Substitutions in a minibinder against a DUF3304 domain-containing protein

The target is a DUF3304 domain-containing protein from Herbaspirillum.

Target sequence, possibly one domain of the protein: MITKKILLILSFTTLTACNTTTPISDANDAKNPYVYTPEIYVSISCVAHEGAPYISGYSIEEPIPSGILGGKFAHGPGCGGQIAAGYAVPEKWHPGMKVRVRWKPNGRQWIEKTTNILRYEQADKIFVHIFADDQVRVVSSIYYPESKYHPILKSSTVPPPEEE

Starting binder sequence: MILELKLLADDPDDPDSTFKVDLDTKKAEADNKSPRTKAVLKGLQILLARYPKGKQVGTRLRDRGGKTIKIILSPDGKTLTLKVSRN

Predicted complex (target, then binder):
């Protein structure tokens, strides 16, 4: 029932960046109902594998804690290209990172499926992999699908097993 | 460098809040000590521990009811954003 709140931002200063990984203090945590998730904002793209239909649009839910759906969706125009950053991915992978993926195959209605984001060691770009028979996998990788280090090679015809 | 950030009340039990964030000292302070203000201060501290390397970074705060607060730092470090939503 509560609707979105107006966003207000004010900044007039020059960036002075520091590379720190210092853990977060708990000093202000009394009666705190919030779960905290550090995120980075990354680009998303869609990879259509052999046997996948032409896809004119897709969207992917931002992950939230295990067993809970209802995250914000980021949208892409179709498979075969990379879009601008706007997808928030958790910096640390955890089991049960469920996301809904929606896509529009030519000549059919939108499809929605839930899958887990495959384990990643370093959060980066998100790739939605669409296979034949409406199967979907999601990975995060610093490598593009043409790299042998990408978790799902572009040449694959069968999706990897679902993650734990 | 000092950034200023304002969060408007979205519940009768929450005051409006103003935050000042010092990127050099990695400290944040607020103009009140309400539970929501304290929660956002913790989120700012989490964000400051990670400092961007030309990437947009953030901290998501989410309660069991689906109320979400996102604290987002722009890639150039010049803009802090608070977004509030409920799913």
């Amino acid at each position: 029932m509560i609707t979105k709140k107006i966003l207000l931002i004010l900044s007039f200063t020059t960036l002075t960046a520091c590379n720190t990984t210092t853990p977060i203090s708990d000093a202000n945590d009394a009666k705190n109902p919030y779960v905290y998730t550090p995120e980075i904002y990354v680009s998303i793209s869609c990879v259509a594998h052999e046997g996948a239909p032409y896809i004119s649009g897709y969207s992917i839910e931002e992950p939230i804690p295990s067993g809970i759906l209802g995250g914000k969706f980021a949208h892409g125009p179709g498979c075969g290209g990379q879009i601008a950053a706007g997808y928030a991915v958790p910096e640390k992978w955890h089991p049960g990172m469920k996301v809904r993926v929606r896509w529009k195959p030519n000549g059919r209605q939108w499809i929605e499926k839930t899958t887990n984001i495959l384990r990643y060691e370093q959060a980066d770009k998100i790739f939605v992999h669409i296979f034949a028979d409406d199967q979907v996998r999601v990975v995060s990788s610093i490598y593009y699908p043409e790299s042998k280090y990408h978790p799902i090679l572009k040449s694959s015809t069968v999706p990897p097993p679902e993650e734990e | 460098m000092i950034l200023e950030l304002k969060l408007l009340a979205d519940d009768p039990d929450d005051p409006d809040s103003t935050f000042k964030v010092d990127l050099d000292t990695k400290k944040a302070e607020a103009d009140n000590k309400s539970p929501r203000t304290k929660a956002v201060l913790k989120g700012l501290q989490i964000l400051l521990a990670r400092y961007p390397k030309g990437k947009q970074v953030g901290t998501r705060l989410r309660d069991r009811g689906g109320k979400t607060i996102k604290i987002i730092l722009s890639p150039d470090g010049k803009t802090l954003t608070l977004k509030v939503s409920r799913n």

All structures here are predictions, and every effect comes from comparing computed interfaces, not from measurement.

Problem: Each step modifies the parent, the best design so far, beginning with the starting binder. What does L48->W + L61->V + L80->K do, in helix 1, strand 4 and strand 6 respectively?

Solution: Predicted affinity is far lower, and no reliable binding position emerges. Only the binder's L61 had steady target contacts, against Y34 and Y36. Valine may cover those rings poorly, or the other substitutions may disturb the binder's fold. The parent stays.

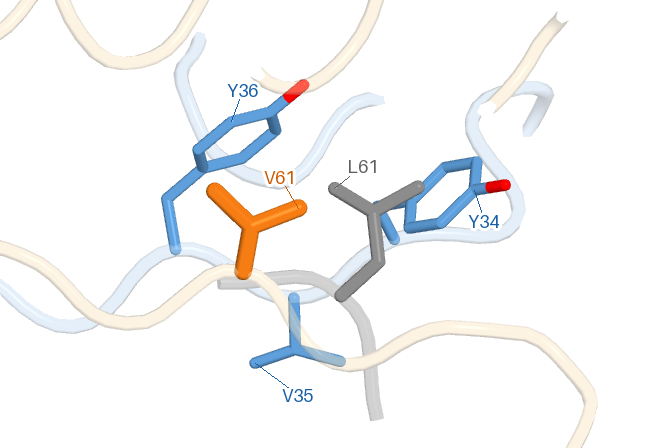
Binder L61->V beside target Y34, V35 and Y36, with the old side chain gray, the new one orange and target residues blue. In every panel, a dashed line is a polar contact in that particular model; the text goes by what most predictions agree on, which may be fewer bonds.

Problem: What is the effect of K53->L, in a binder loop?

Solution: It is predicted to weaken binding and is dropped. Neither lysine nor leucine makes a lasting contact with the target. The binder shifts its position, but the contacts do not explain the loss.

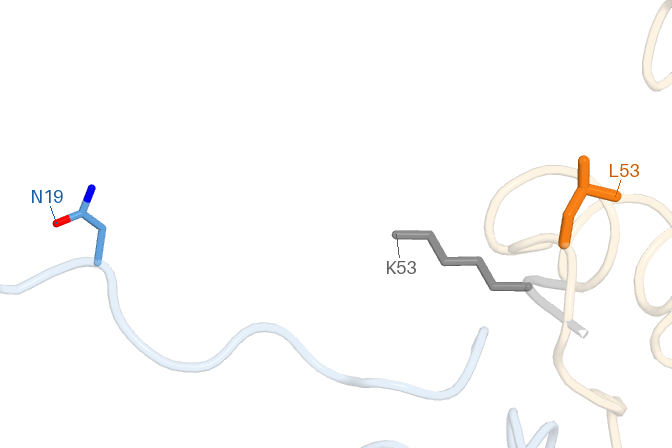
Binder K53->L, shown with target N19.

Problem: Further along that loop, Q56->R replaces a neutral amide with a positive charge. How does the design fare?

Solution: The modelled interaction gets stronger, and this variant becomes the parent. Both residues form a backbone hydrogen bond with target Y41 and rest against it. Since those contacts are unchanged, the gain may come from the accompanying shift in the binder's position, or from broad attraction to the target's acidic residues.

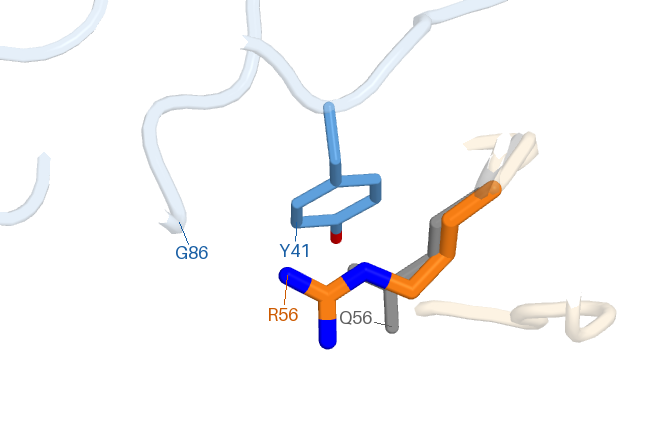
Binder Q56->R with target Y41 and G86.

Problem: What follows from G58->A + R60->K + L61->F, all in the binder's strand 4?

Solution: The modelled interface deteriorates sharply, so the parent is kept. The substituted positions retain their contacts, including backbone hydrogen bonds to target E39 and T37. Elsewhere, binder R62 loses its backbone bond to target V35, and binder R50 loses contact with target P38 and the E39 backbone. The pairing of binder and target strands may be strained, though no one substitution can be blamed.

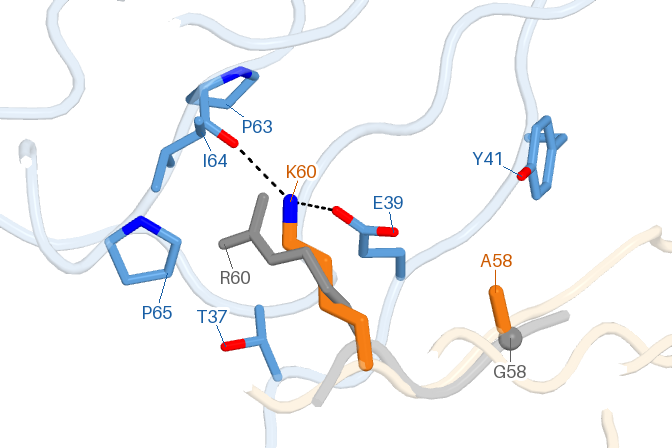
Binder R60->K + G58->A near target T37, E39 and P63, with the parent overlaid on the new pose.

Problem: Does it matter if the binder takes R50->H, in the loop after helix 1?

Solution: The substitution is predicted to be harmless, but offers no gain and is not kept. Arginine lay against target P38 and E91, with a salt bridge to E91 and a hydrogen bond to the E39 backbone. Histidine keeps none of these, while binder R60 gains a hydrogen bond to target T37. The arginine's contacts thus appear dispensable, or readily offset.

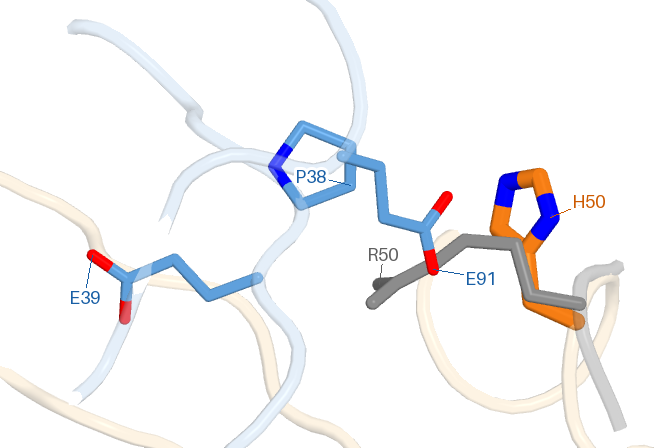
Binder R50->H with target P38, E39 and E91.

Problem: How does the binder respond to R62->Y + K70->A + N87->S, in strand 4, strand 5 and the tail?

Solution: Predicted affinity is much lower, and the set is discarded. Binder Y62 gains packing against target I64 and P65, and the tail still only grazes the target. However, alanine removes the salt bridge to target E62, and binder R60 pairs with that glutamate while losing its hydrogen bond to the target's P63 backbone. The missing lysine is a plausible cause, but this step does not isolate it.

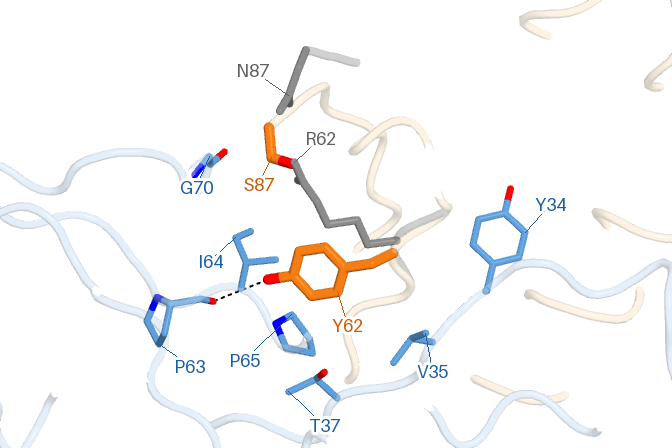
Binder R62->Y + N87->S near target V35, I64, P65 and G70.

Problem: What happens with K42->Y + R60->W + N87->K, in the binder's helix 1, strand 4 and tail?

Solution: The combination is predicted to be very harmful and is set aside, with no dependable model of the complex. In the parent, K42 lies against target Y36, while R60 forms a salt bridge with target E39 and bonds to the P63 backbone. Tryptophan cannot supply that charge, which may account for part of the loss.

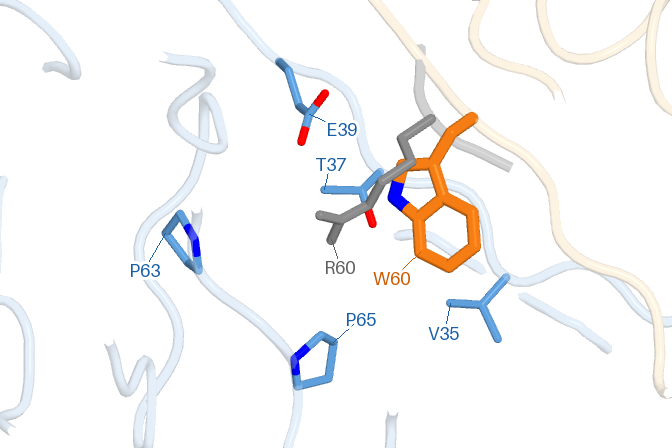
Binder R60->W near target T37, E39 and P63, with the variant overlaid on the parent's pose.

Problem: I46->W puts a larger hydrophobic side chain on the binder's helix 1. What results?

Solution: The modelled interaction gets much weaker, so isoleucine stays. Both residues contact target Y36, but the binder moves. The bulky indole probably fits poorly where the helix meets this tyrosine: keeping a contact need not mean keeping its geometry.

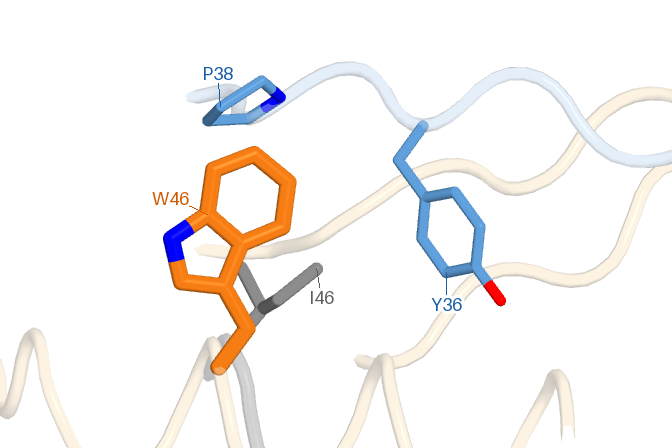
Binder I46->W beside target Y36 and P38, with the parent overlaid on the new pose.

Problem: What does G43->V + R56->I + L61->Y do, across the binder's helix 1, the following loop and strand 4?

Solution: It is predicted to weaken binding greatly and is not retained. The binder cannot be placed with confidence, so its new contacts are unknown. In the parent, G43 just reaches target Y36, L61 covers target Y34 and Y36, and R56 meets target Y41. Enlarging two residues around the same Y36 ring may crowd it.

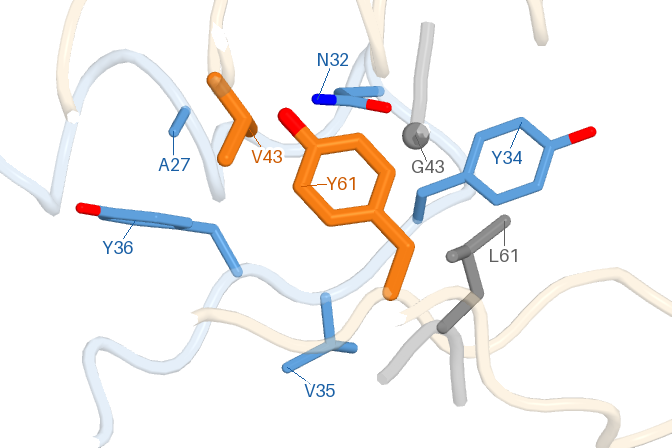
Binder L61->Y + G43->V near target N32, Y34, V35 and Y36.

Problem: What is the outcome of A39->M + G43->L + N87->S, two substitutions in the binder's helix 1 and one in its tail?

Solution: The modelled interface deteriorates severely, leaving no trustworthy arrangement, and the parent stands. Binder A39 had nestled against target Y34 and hydrogen-bonded through its backbone to target Y36. Such a close approach may require small residues at binder positions 39 and 43, one helical turn apart, though neither is tested alone.

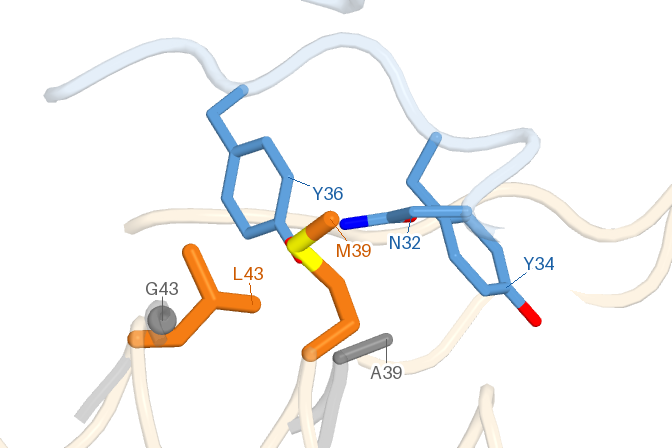
Binder A39->M + G43->L near target N32, Y34 and Y36, with the variant overlaid on the parent's pose.

Problem: How does R56->T + K70->F + I72->F fare, altering a binder loop and adding two rings to strand 5?

Solution: Predicted affinity is far lower, and nothing is carried forward. Binder T56 and F72 still touch target Y41, but F70 finds no steady partner in place of the salt bridge to target E62. Binder R60 again pairs with that glutamate. The recurrence suggests that charge at position 70 matters, although the other substitutions may contribute.

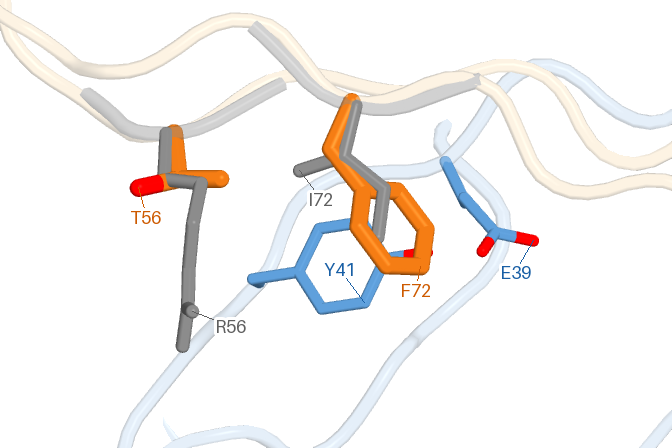
Binder R56->T + I72->F beside target E39 and Y41, with the parent overlaid on the new pose.

Problem: R64->K exchanges one positive residue for another in the binder loop after strand 4. What changes?

Solution: Predicted affinity is about the same, and the parent remains. Either side chain merely brushes target P33, so there seems to be little interaction to gain or lose.

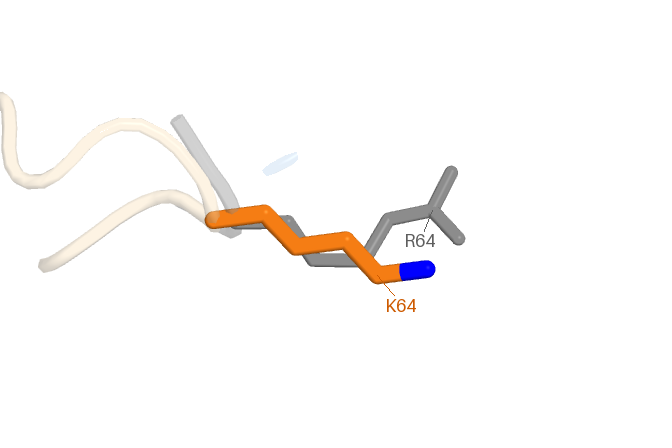
Binder R64->K, with no target residue near enough to draw.

Problem: What does K70->Q do by itself, in the binder's strand 5?

Solution: It is predicted to be very harmful, so lysine stays. Glutamine gains a hydrogen bond to target Y41 but gives up the salt bridge to target E62. Binder R60 takes up E62 and releases the target's P63 backbone. This single substitution supports the inference from the alanine and phenylalanine variants that position 70 needs a positive charge.

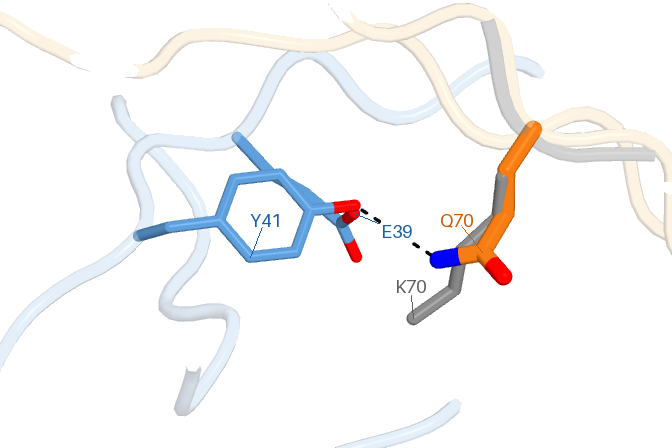
Binder K70->Q beside target E39 and Y41, with the parent overlaid on the new pose.

Problem: R62->N removes a positive charge from the binder's strand 4. What is the effect?

Solution: The modelled interaction is essentially unchanged, and the substitution is not adopted. The backbone hydrogen bond to target V35 survives, and asparagine adds contact with target P65, while binder K55 loses its salt bridge to target D124. Position 62 may be tolerant because its main bond does not use the side chain.

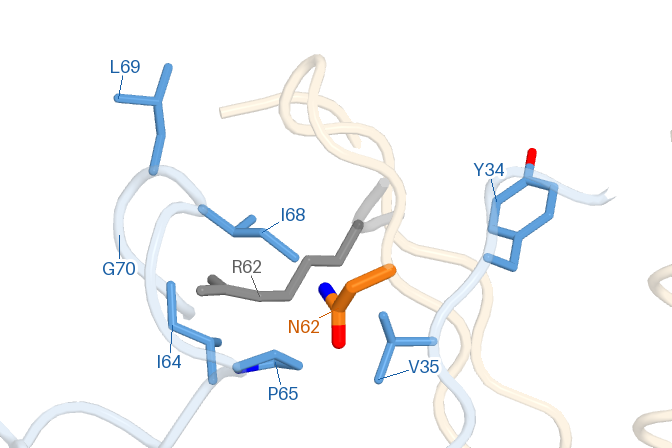
Binder R62->N near target V35, I64, P65 and I68.

Problem: What comes of A39->M + V57->R + I72->E, in the binder's helix 1, strand 4 and strand 5?

Solution: Together they are predicted to weaken binding drastically and are rejected, with no credible docking. Methionine may again crowd target Y34, and glutamate replaces a hydrophobic partner of target Y41 with a charge. Binder V57 had only skimmed the target. The three effects cannot be separated.

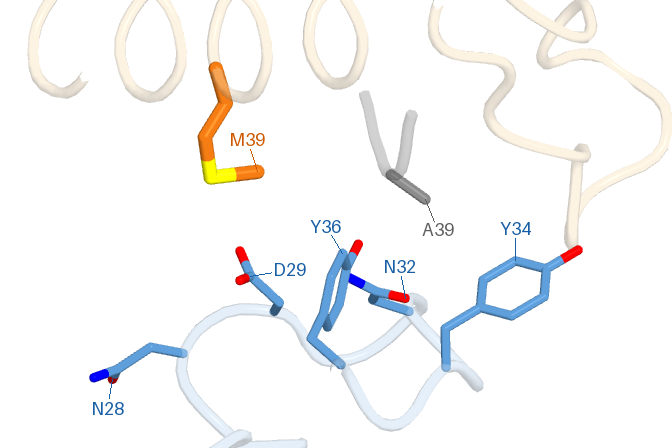
Binder A39->M near target N32, Y34 and Y36, with the variant overlaid on the parent's pose.

Problem: What happens with R50->M + R62->V + K70->R, in a binder loop, strand 4 and strand 5?

Solution: The modelled interface improves, and all three pass into the new parent. Binder M50 keeps only the packing against target P38, while V62 keeps the backbone bond to target V35 and adds contact with target I68. Binder R70 forms salt bridges with both target E39 and E62 and a hydrogen bond to Y41, despite the like charge of target K72 nearby. Binder R60 lets go of E39 and gains a hydrogen bond to target T37. Arginine's broad guanidinium group can serve several partners, making R70 a plausible contributor, but the gain belongs to the set.

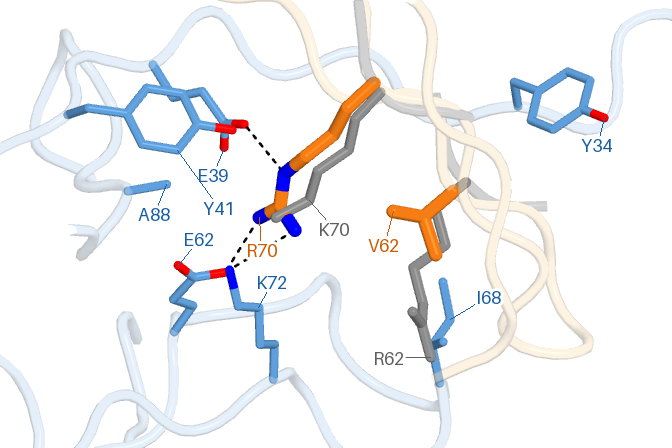
Binder R62->V + K70->R with target E39, Y41, E62, I68 and K72.

Problem: How does T68->I, in the binder's strand 5, affect the design?

Solution: Predicted affinity is lower, and threonine is retained. Neither residue engages the target consistently. The binder's placement changes, but the contacts offer no reason for the decline.

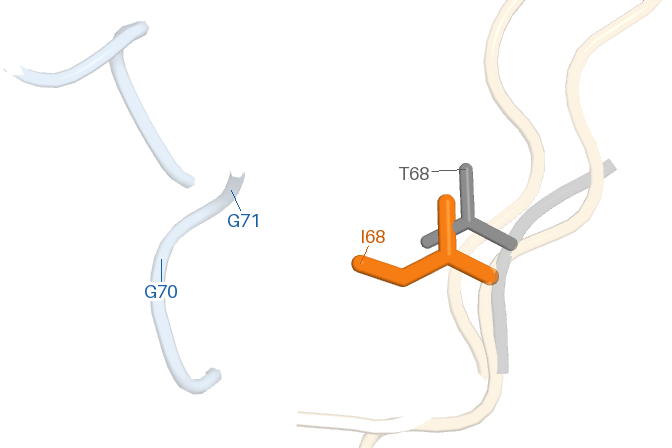
Binder T68->I, shown with target G70 and G71.

The best design overall carries R50->M + Q56->R + R62->V + K70->R. Its interface is modelled with confidence, and its predicted affinity is far higher than that of the starting binder.

Final binder sequence: MILELKLLADDPDDPDSTFKVDLDTKKAEADNKSPRTKAVLKGLQILLAMYPKGKRVGTRLVDRGGKTIRIILSPDGKTLTLKVSRN

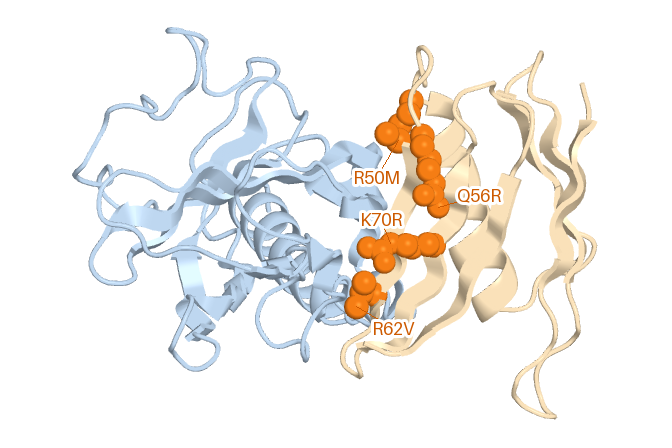
The whole final complex, with the target pale blue, the binder pale orange and side chains that differ from the start as orange spheres.

The predictions favor a binder that pairs its backbone with the target's strand, using positions 56, 58, 60 and 62 to bond with target Y41, E39, T37 and V35 respectively. Arginine is preferred over glutamine at 56, and binder R60 also reaches the target's P63 backbone. Around target Y34 and Y36, the favored binder keeps small A39 and G43 alongside aliphatic I46, L61 and I69, while its I72 lies against target Y41. Binder position 70 calls for a positive side chain facing target E62, and arginine there also reaches E39. Binder positions 50 and 62 are more permissive and accept hydrophobic residues against target P38 and I68.

The predictions argue most directly against tryptophan at binder position 46 and loss of the charge at 70. Added bulk at 39 or 43 and replacement of R60, L61 or I72 also look risky, though that evidence comes only from combined substitutions. Even without steady target contact, binder K53 and T68 are favored over the hydrophobic replacements tried.